# Mutating a minibinder against a flavin reductase family protein

The target is a flavin reductase family protein from Bacillales.

Target sequence: MNTITVKPKILYYGTPVVLLNTWNEDGTTNISPISSSWALGYTVVLGVGVGGKALENMQRHRECVLNLPDPTLWEQVERLAPYTGKDPVPDYKKSIGFSYQKDKFEMGEFTSIASTTVKPTRILECPLQLEAVVKDIRIPDYSPDFAIVETEVIHVHAHERILKDDQHIDPAKWSPILYNFRHYFGLGQPLGKTFRA

Starting binder sequence: SSDADNAGDTPAEILQNFKDRLAHIISSHKDNTALFKKQIKEAAKKGKKKLLKLLQKHFKEAGKFFKEDIAQEKAKFKRSIAAA

Backbone model:
């Protein structure tokens, strides 16, 4: 098995898609697609672009909703991709083809539903909807283009169809969208379960 | 050296944190209740019967959770005061 040194332009190696909802100054909710996140317990860590609407909103108001779309929603997710909720559009986003759009719910054909514990609303169509508080925001000195955002999930909504019970998601019924080198995938065939399952 | 290395909150700080948490929970519930009522009214006006039922269900669940959240914060306060 031979290896070579390469310089890929991106390293999204199959990371989950999150629709990050944040609270605008006028009391409406912005949706931002994020493809850089991971969870440990009820902590979810996000990579968020500097200069975008999501980061601006979270710096002002430390609450968000992490909506997890399933593969049936991939086209609606992609409808949001060339749009930002920030006006004026930041120069770096203009240069790669972003346009301004305030009403992301209409653009993505998503239904806004009020949250239980936080100000930003939820996306009804996402099988998992995580109400969260922002615990920390850090912009690394070595890479000023993104922020590392730590969130704590404080309330979880799930569609009934993906549950085994009120404490267990059914992995046979729940699939994230995976962002794999800028391509959308669902889960492949089941491989097995870990000893802790 | 600093006593903060081993600090827990003082009883006065525990009480103030509890008051602040309750005020936030109540304020958030009030605001979210108003938004639920607005969304329910809009869904009813537009004849969106399935969405209306879901909103009404979620509104009821949010009210139940508010009561549980209040009770949980009161219990946490009692434990924290007893340990201080």
């Amino acid at each position: 098995m031979n290896t070579i040194t390469v310089k890929p332009k991106i390293l999204y190696y199959g990371t989950p898609v999150v629709l990050l909802n944040t609270w605008n100054e006028d009391g409406t909710t912005n949706i931002s697609p994020i493809s850089s996140s991971w969870a440990l317990g009820y902590t979810v860590v996000l990579g968020v672009g500097v200069g975008g609407k999501a980061l601006e909103n979270m710096q002002r108001h430390r609450e968000c909703v992490l909506n997890l779309p399933d593969p049936t929603l991939w086209e609606q997710v992609e409808r949001l991709a060339p749009y930002t909720g920030k006006d004026p559009v930041p120069d770096y986003k203009k240069s790669i083809g972003f346009s301004y759009q305030k009403d992301k719910f209409e653009m993505g054909e998503f239904t806004s539903i009020a949250s239980t514990t936080v100000k930003p609303t939820r996306i009804l169509e996402c099988p998992l909807q995580l109400e969260a508080v922002v615990k920390d925001i850090r912009i690394p000195d070595y890479s000023p283009d993104f922020a590392i955002v730590e969130t704590e999930v404080i309330h979880v909504h799930a569609h009934e169809r993906i549950l085994k019970d009120d404490q267990h998601i059914d992995p046979a019924k729940w699939s994230p969208i995976l962002y794999n080198f800028r391509h959308y995938f669902g889960l492949g065939q089941p491989l097995g379960k870990t000893f802790r399952a | 050296s600093s006593d903060a290395d081993n600090a827990g909150d003082t009883p006065a700080e525990i009480l103030q944190n509890f008051k602040d948490r309750l005020a936030h929970i109540i304020s958030s519930h009030k605001d979210n209740t108003a938004l639920f009522k607005k969304q329910i009214k809009e869904a009813a006006k537009k004849g969106k019967k399935k969405l209306l039922k879901l909103l009404q269900k979620h509104f009821k669940e949010a009210g139940k959770f508010f009561k549980e959240d209040i009770a949980q914060e009161k219990a946490k306060f009692k434990r924290s005061i007893a340990a201080a």

Every structure and binding outcome here is a computational prediction, and none comes from an assay.

## 1. H58D

Problem: Does the binder mutation H58D improve or worsen predicted binding?

Solution: It improves it. On the binder's helix 3, histidine rests against target I113 and hydrogen bonds to target R122. Aspartate trades those contacts for a salt bridge with R122. Elsewhere, binder F36 gains contact with target T116, while binder D31, N32 and Q39 each lose some contact. A negative charge probably suits the arginine well enough to outweigh the losses. This variant becomes the working design.

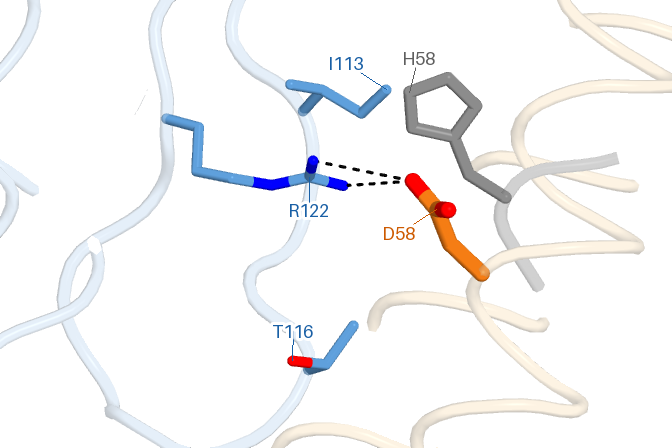
H58D beside target I113, T116 and R122, with the old side chain in gray, the new one in orange and target residues in blue. Each close-up shows one of several predicted models, with close polar atoms joined by dashes; the text follows the consensus of the predictions, so the two can differ.

## 2. H24T

Problem: Is H24T good or bad for predicted binding?

Solution: Good. Histidine on helix 2 hydrogen bonds to E63, on a target strand, whereas threonine simply sits against it. Binder R21 now reaches target E63 and V133, and a backbone hydrogen bond forms between binder S27 and target K119. The smaller side chain may let the helix settle more snugly. H24T joins the working design.

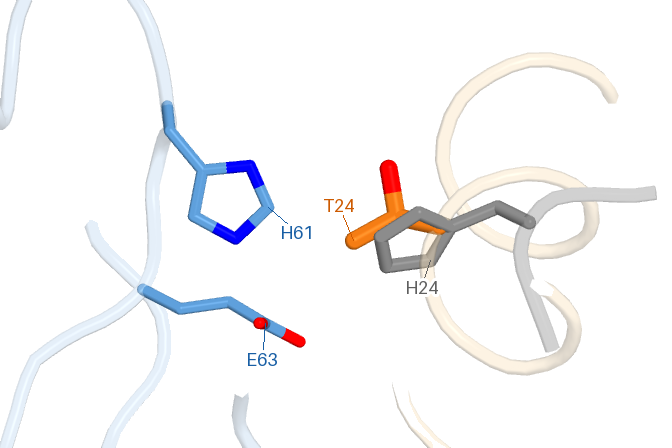
H24T with target H61 and E63.

## 3. D9L, F65A and D69L

Problem: Would combining D9L, F65A and D69L give a better binder than the working design?

Solution: Yes, it is predicted to. Position 9, in a binder loop, has no lasting target contact before or after. On helix 3, F65A gives up most of the packing against target T116, T117 and H155. D69L replaces a hydrogen bond to target H155 with packing against target T117 and I154. Binder R21 loses its recent contacts, and binder K76 loses a salt bridge to target E152.

Leucine's nonpolar contact could explain the gain, but the mutations arrive together, so none can take the credit. All three carry forward.

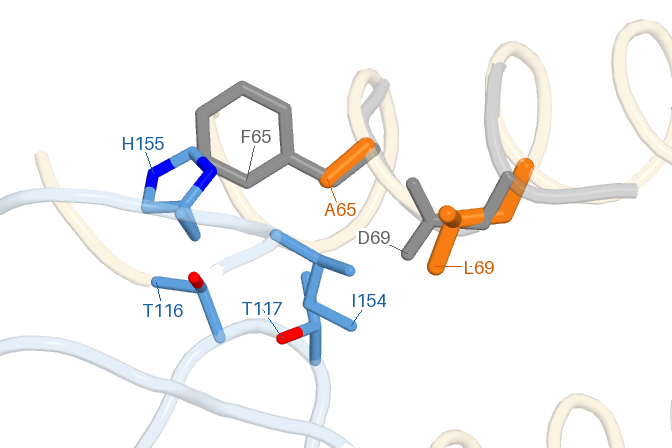
F65A and D69L with target T116, T117, I154 and H155.

## 4. F36W

Problem: Does F36W strengthen or weaken modelled binding?

Solution: It weakens it greatly. Phenylalanine on helix 2 lies across the target loop at A114, S115 and T116. Tryptophan only grazes A114, and binder A62 loses contact with target T116. The larger ring seems too bulky to lie in the same place, so the working design keeps F36.

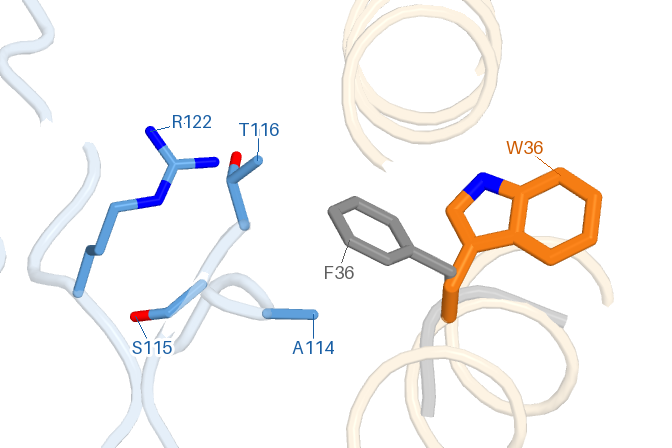
F36W with target A114, S115, T116 and R122.

## 5. N32L, L35S and L55I

Problem: Are N32L, L35S and L55I together good or bad for binding?

Solution: Very bad, by prediction. In the working design, N32 hydrogen bonds to the backbone of target S115 and V118, while L35 and L55 touch target A114 and I113, respectively. The variant cannot be placed reliably on the target, so its contacts are unknown. Leucine cannot make asparagine's side-chain hydrogen bonds, and serine offers little nonpolar surface, but the blame cannot be divided. None of the three is kept.

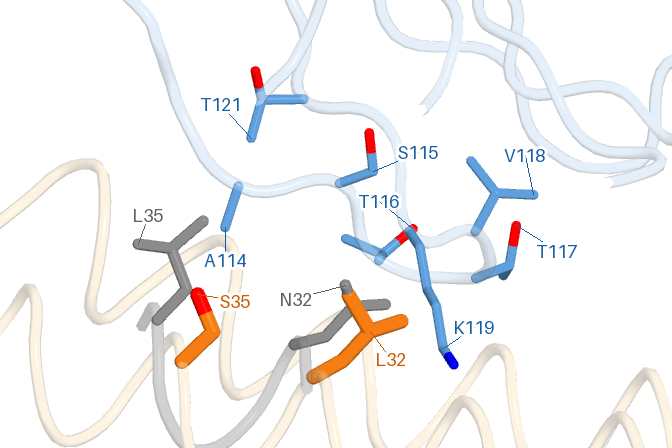
N32L and L35S with target A114 through K119 and T121.

## 6. E61D

Problem: Would E61D give a better binder?

Solution: No, the prediction is an equivalent one. Glutamate on helix 3 only brushes target H155, and the shorter aspartate has no consistent target contact. The charge is preserved, and there is apparently little to lose. The working design retains E61.

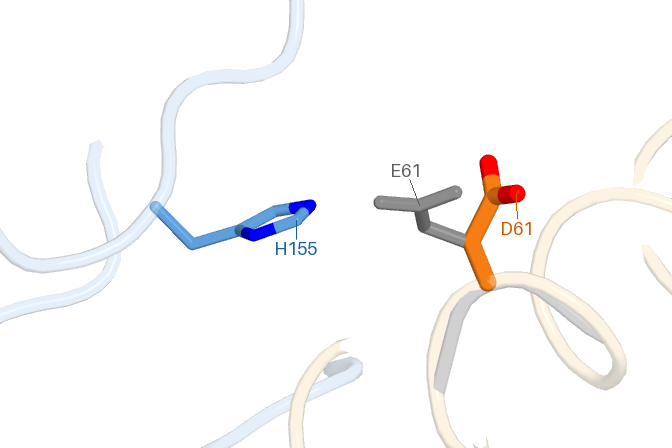
E61D with target H155.

## 7. N32K

Problem: Does N32K improve or worsen computed binding?

Solution: It worsens it sharply. Lysine lies along target T116, T117 and V118, but asparagine's hydrogen bonds to the target backbone disappear. Although binder D31 gains packing against target K119, binder D5, T24 and S27 lose contacts with target K135, E63 and K119, respectively.

A short amide can both donate and accept hydrogen bonds, which suits an exposed loop backbone. Packing by a long, flexible side chain appears to be a poor substitute. N32 stays.

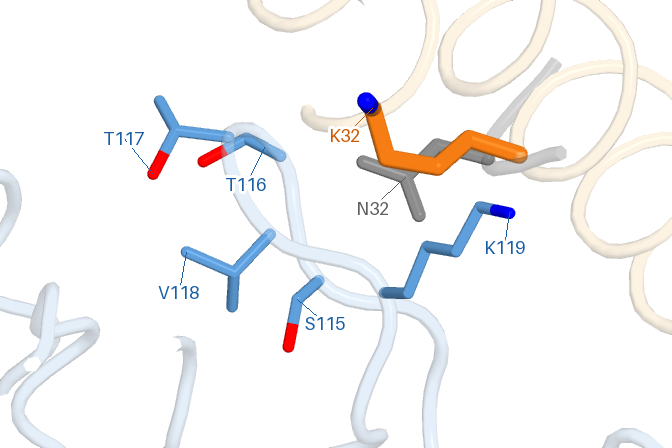
N32K with target S115 through K119.

## 8. K57R

Problem: Good or bad for binding: K57R?

Solution: Neither, according to the prediction. Lysine on helix 3 has no regular partner on the target, while arginine forms a salt bridge with target E160. The new contact brings no clear benefit, perhaps because water competes well for these charges. The working design keeps K57.

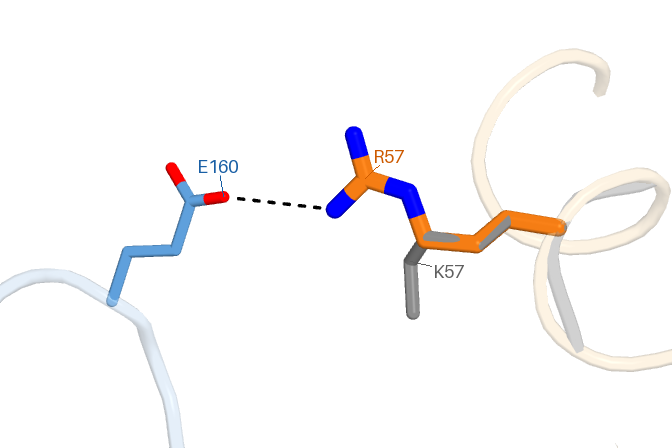
K57R with target E160.

## 9. L35P

Problem: Would ordering L35P give a better binder than the working design?

Solution: No, a far worse one is expected. Leucine rests on target A114, which proline hardly reaches. The backbone hydrogen bond between binder S27 and target K119 also goes, though binder D31 gains packing on that lysine. Proline lacks the backbone NH that helps hold a helix together, so it may distort helix 2 as well. L35 remains.

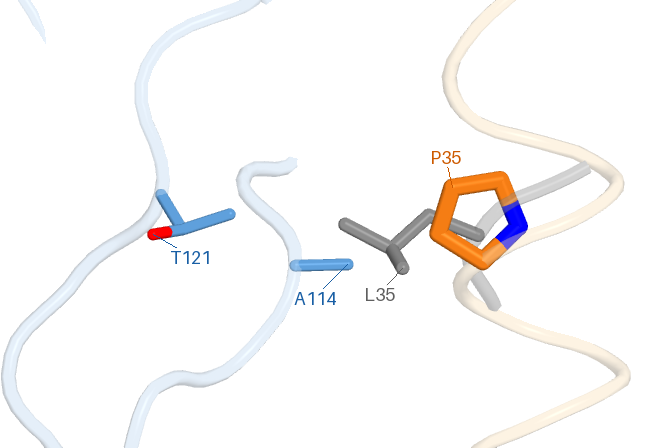
L35P with target A114 and T121.

## 10. T24H

Problem: Does the reversal T24H help or hurt predicted binding?

Solution: It hurts it badly. Histidine touches target E63, as threonine does, and restores the hydrogen bond to it. However, binder S27 loses its backbone bond with target K119, and binder L69 loses contact with target I154. A potentially repulsive approach of binder K76 to target K135 also ends.

As in variant 2, a compact residue here seems to favor the surrounding fit, which may matter more than a hydrogen bond of its own. The working design keeps T24.

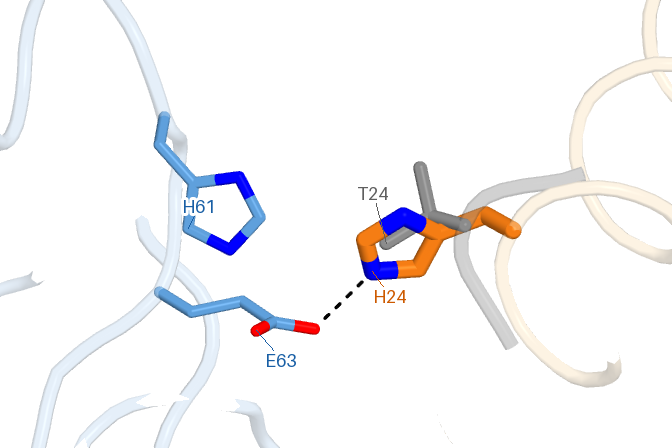
T24H with target H61 and E63.

## 11. D20E

Problem: Is D20E good or bad for binding?

Solution: Neither, as computed binding is about the same. This helix 2 position makes no persistent target contact with either residue, so lengthening the acidic side chain presumably leaves the interface alone. The mutation is not carried forward.

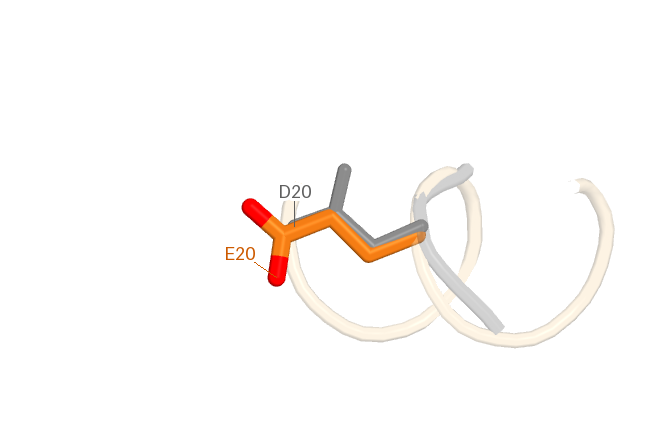
D20E, with no target residue near enough to draw.

## 12. D20E, I26K and F59H

Problem: Would D20E, I26K and F59H together make a better binder?

Solution: No, the modelled binder is about equivalent. Positions 20 and 26 on helix 2 and position 59 on helix 3 lack stable target contacts before and after. That may be why even swapping hydrophobic residues for polar ones has so little effect. The working design is unchanged.

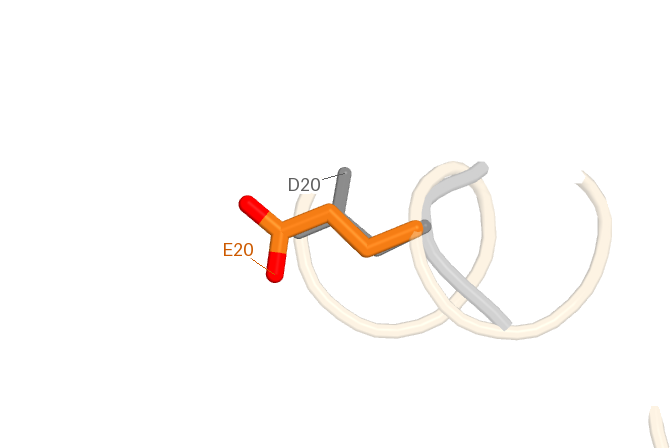
D20E in this variant, with no target residue close enough to show.

## 13. Q39R

Problem: Does Q39R improve or worsen predicted binding?

Solution: It worsens it by a wide margin. Glutamine on helix 2 hydrogen bonds to the backbone of target S112 and A114 and leans against target I113. Arginine holds no lasting contact, and the backbone bond between binder S27 and target K119 is lost too. Glutamine's length and amide group probably match the loop in a way the longer, charged arginine cannot. Q39 stays.

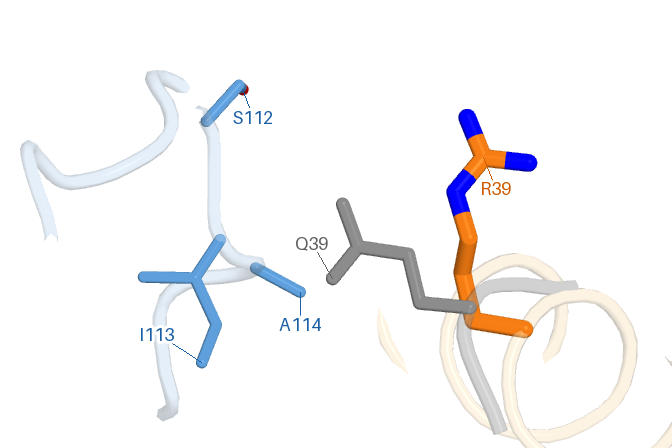
Q39R with target S112, I113 and A114.

## 14. S28D

Problem: Good or bad for binding: S28D?

Solution: Neither; the prediction looks neutral. Serine on helix 2 hydrogen bonds to target E63 and touches target V118. Aspartate keeps the V118 contact and adds packing and a salt bridge with target K119, but puts a negative charge beside E63. Binder T24 and L69 lose packing on target E63 and I154, respectively, while binder K76 is no longer close to target K135. The gains and costs plausibly cancel, and the working design retains S28.

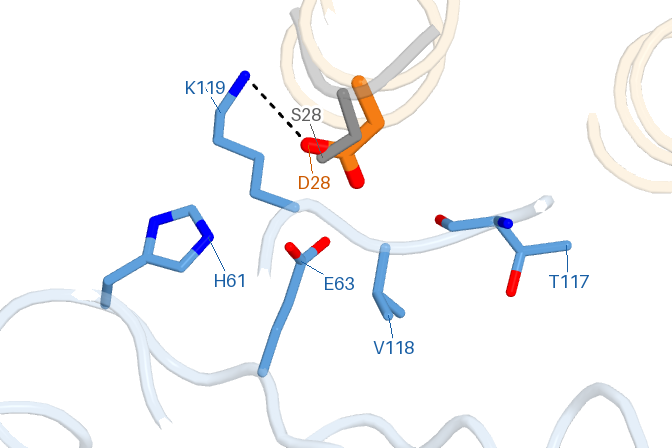
S28D with target H61, E63, T117, V118 and K119.

## 15. R21V, N32D and L54I

Problem: Would ordering R21V, N32D and L54I together give a better binder?

Solution: No, it is predicted to be far worse. Beforehand, R21 only skims target E63, V133 and I154, N32 bonds to the target loop's backbone, and L54 touches target I113. The variant has no dependable modelled position on the target. N32D is a reasonable suspect, since aspartate keeps asparagine's shape but loses its hydrogen bond donor, although its effect is not isolated here. All three are dropped.

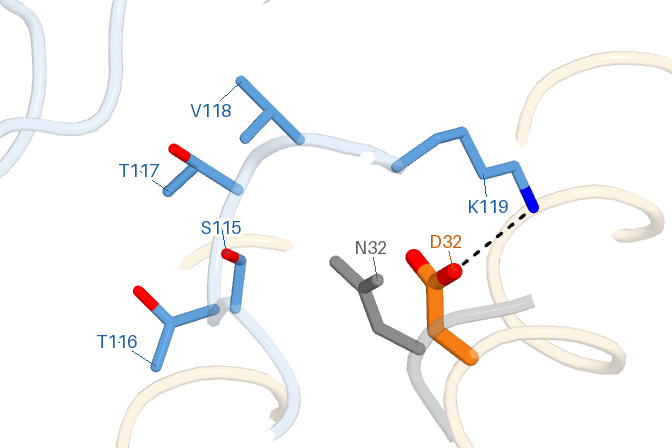
N32D with target S115 through K119.

## 16. D31N, N32F and L69I

Problem: Do D31N, N32F and L69I together improve or worsen binding?

Solution: They make predicted binding much worse. D31N removes the charge that pairs with target K119, N32F removes the amide that bonds to target S115 and V118, and L69I reshapes the side chain against target T117 and I154. How this variant would sit is uncertain, so no new contacts can be trusted. The result fits a need for N32, though the other mutations may contribute. The working design takes none of them.

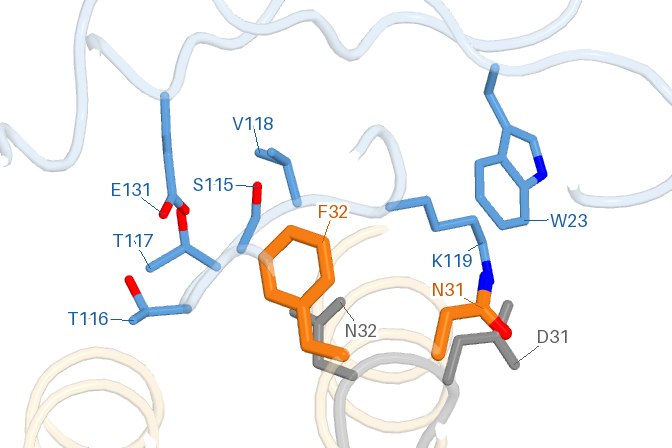
N32F and D31N, with the variant laid onto the working design's pose, near target W23, S115 through K119 and E131.

## 17. Q39T, D58H and L69Y

Problem: Is the combination of Q39T, D58H and L69Y good or bad for binding?

Solution: Very bad, as modelled. Threonine loses glutamine's hold on target S112, I113 and A114. Histidine exchanges the salt bridge with target R122 for a hydrogen bond, plus packing on target I113. Tyrosine touches target T117 but misses I154. Binder L54 and K57 gain contacts with target L124 and E160, respectively, while binder T24, S27 and F36 lose some of theirs.

Variants 1 and 13 cast suspicion on positions 58 and 39, but each mutation's share is unknown. The working design stays as it is.

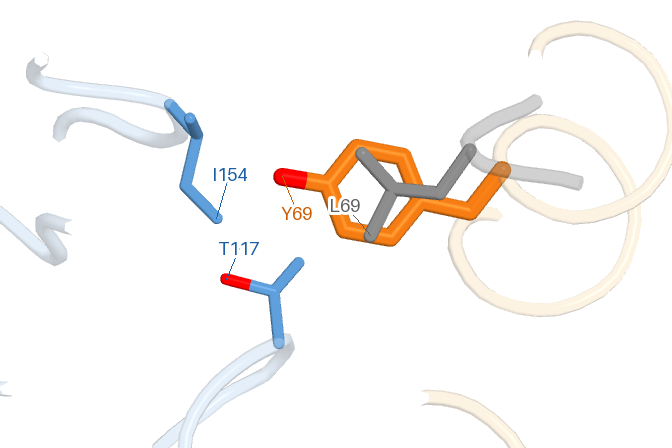
L69Y with target T117 and I154.

## What this target wants from a binder

The best design is variant 3, which carries D9L, H24T, H58D, F65A and D69L. It is predicted to bind far better than the start, and its interface is modelled with confidence.

Final binder sequence: SSDADNAGLTPAEILQNFKDRLATIISSHKDNTALFKKQIKEAAKKGKKKLLKLLQKDFKEAGKAFKELIAQEKAKFKRSIAAA

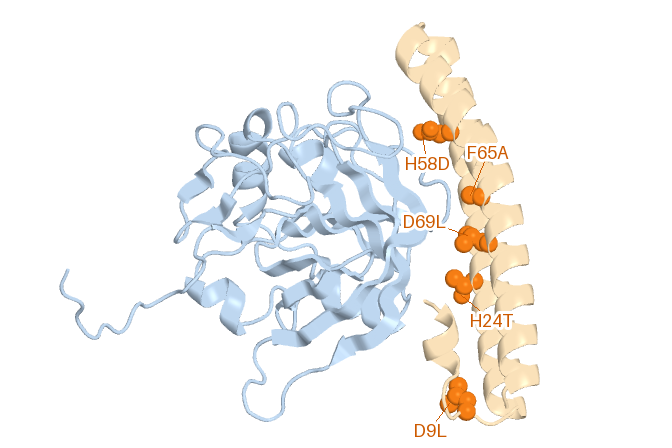
The final complex, with the target in pale blue, the binder in pale orange and side chains that differ from the start as orange spheres.

The predictions favor a binder that grips the target loop from S112 to K119. On helix 2, that means asparagine at 32 and glutamine at 39, whose amides hydrogen bond to the loop's backbone. Every variant that replaces either is predicted to bind far worse. Between them, binder L35 and F36 supply hydrophobic side chains that fit against the same loop.

Around this center, the predictions favor a compact threonine at binder position 24, beside target E63, and an aspartate at 58, facing target R122. Leucine at 69, against target T117 and I154, is also part of the best design, though its benefit is seen only alongside D9L and F65A.

The changes to avoid are loss of either amide, extra bulk at 24 or 36, and proline at 35. Added salt bridges from binder positions 28 and 57 bring no clear predicted gain, and neither do the mutations tried at 20, 26, 59 and 61, which have little or no contact with the target.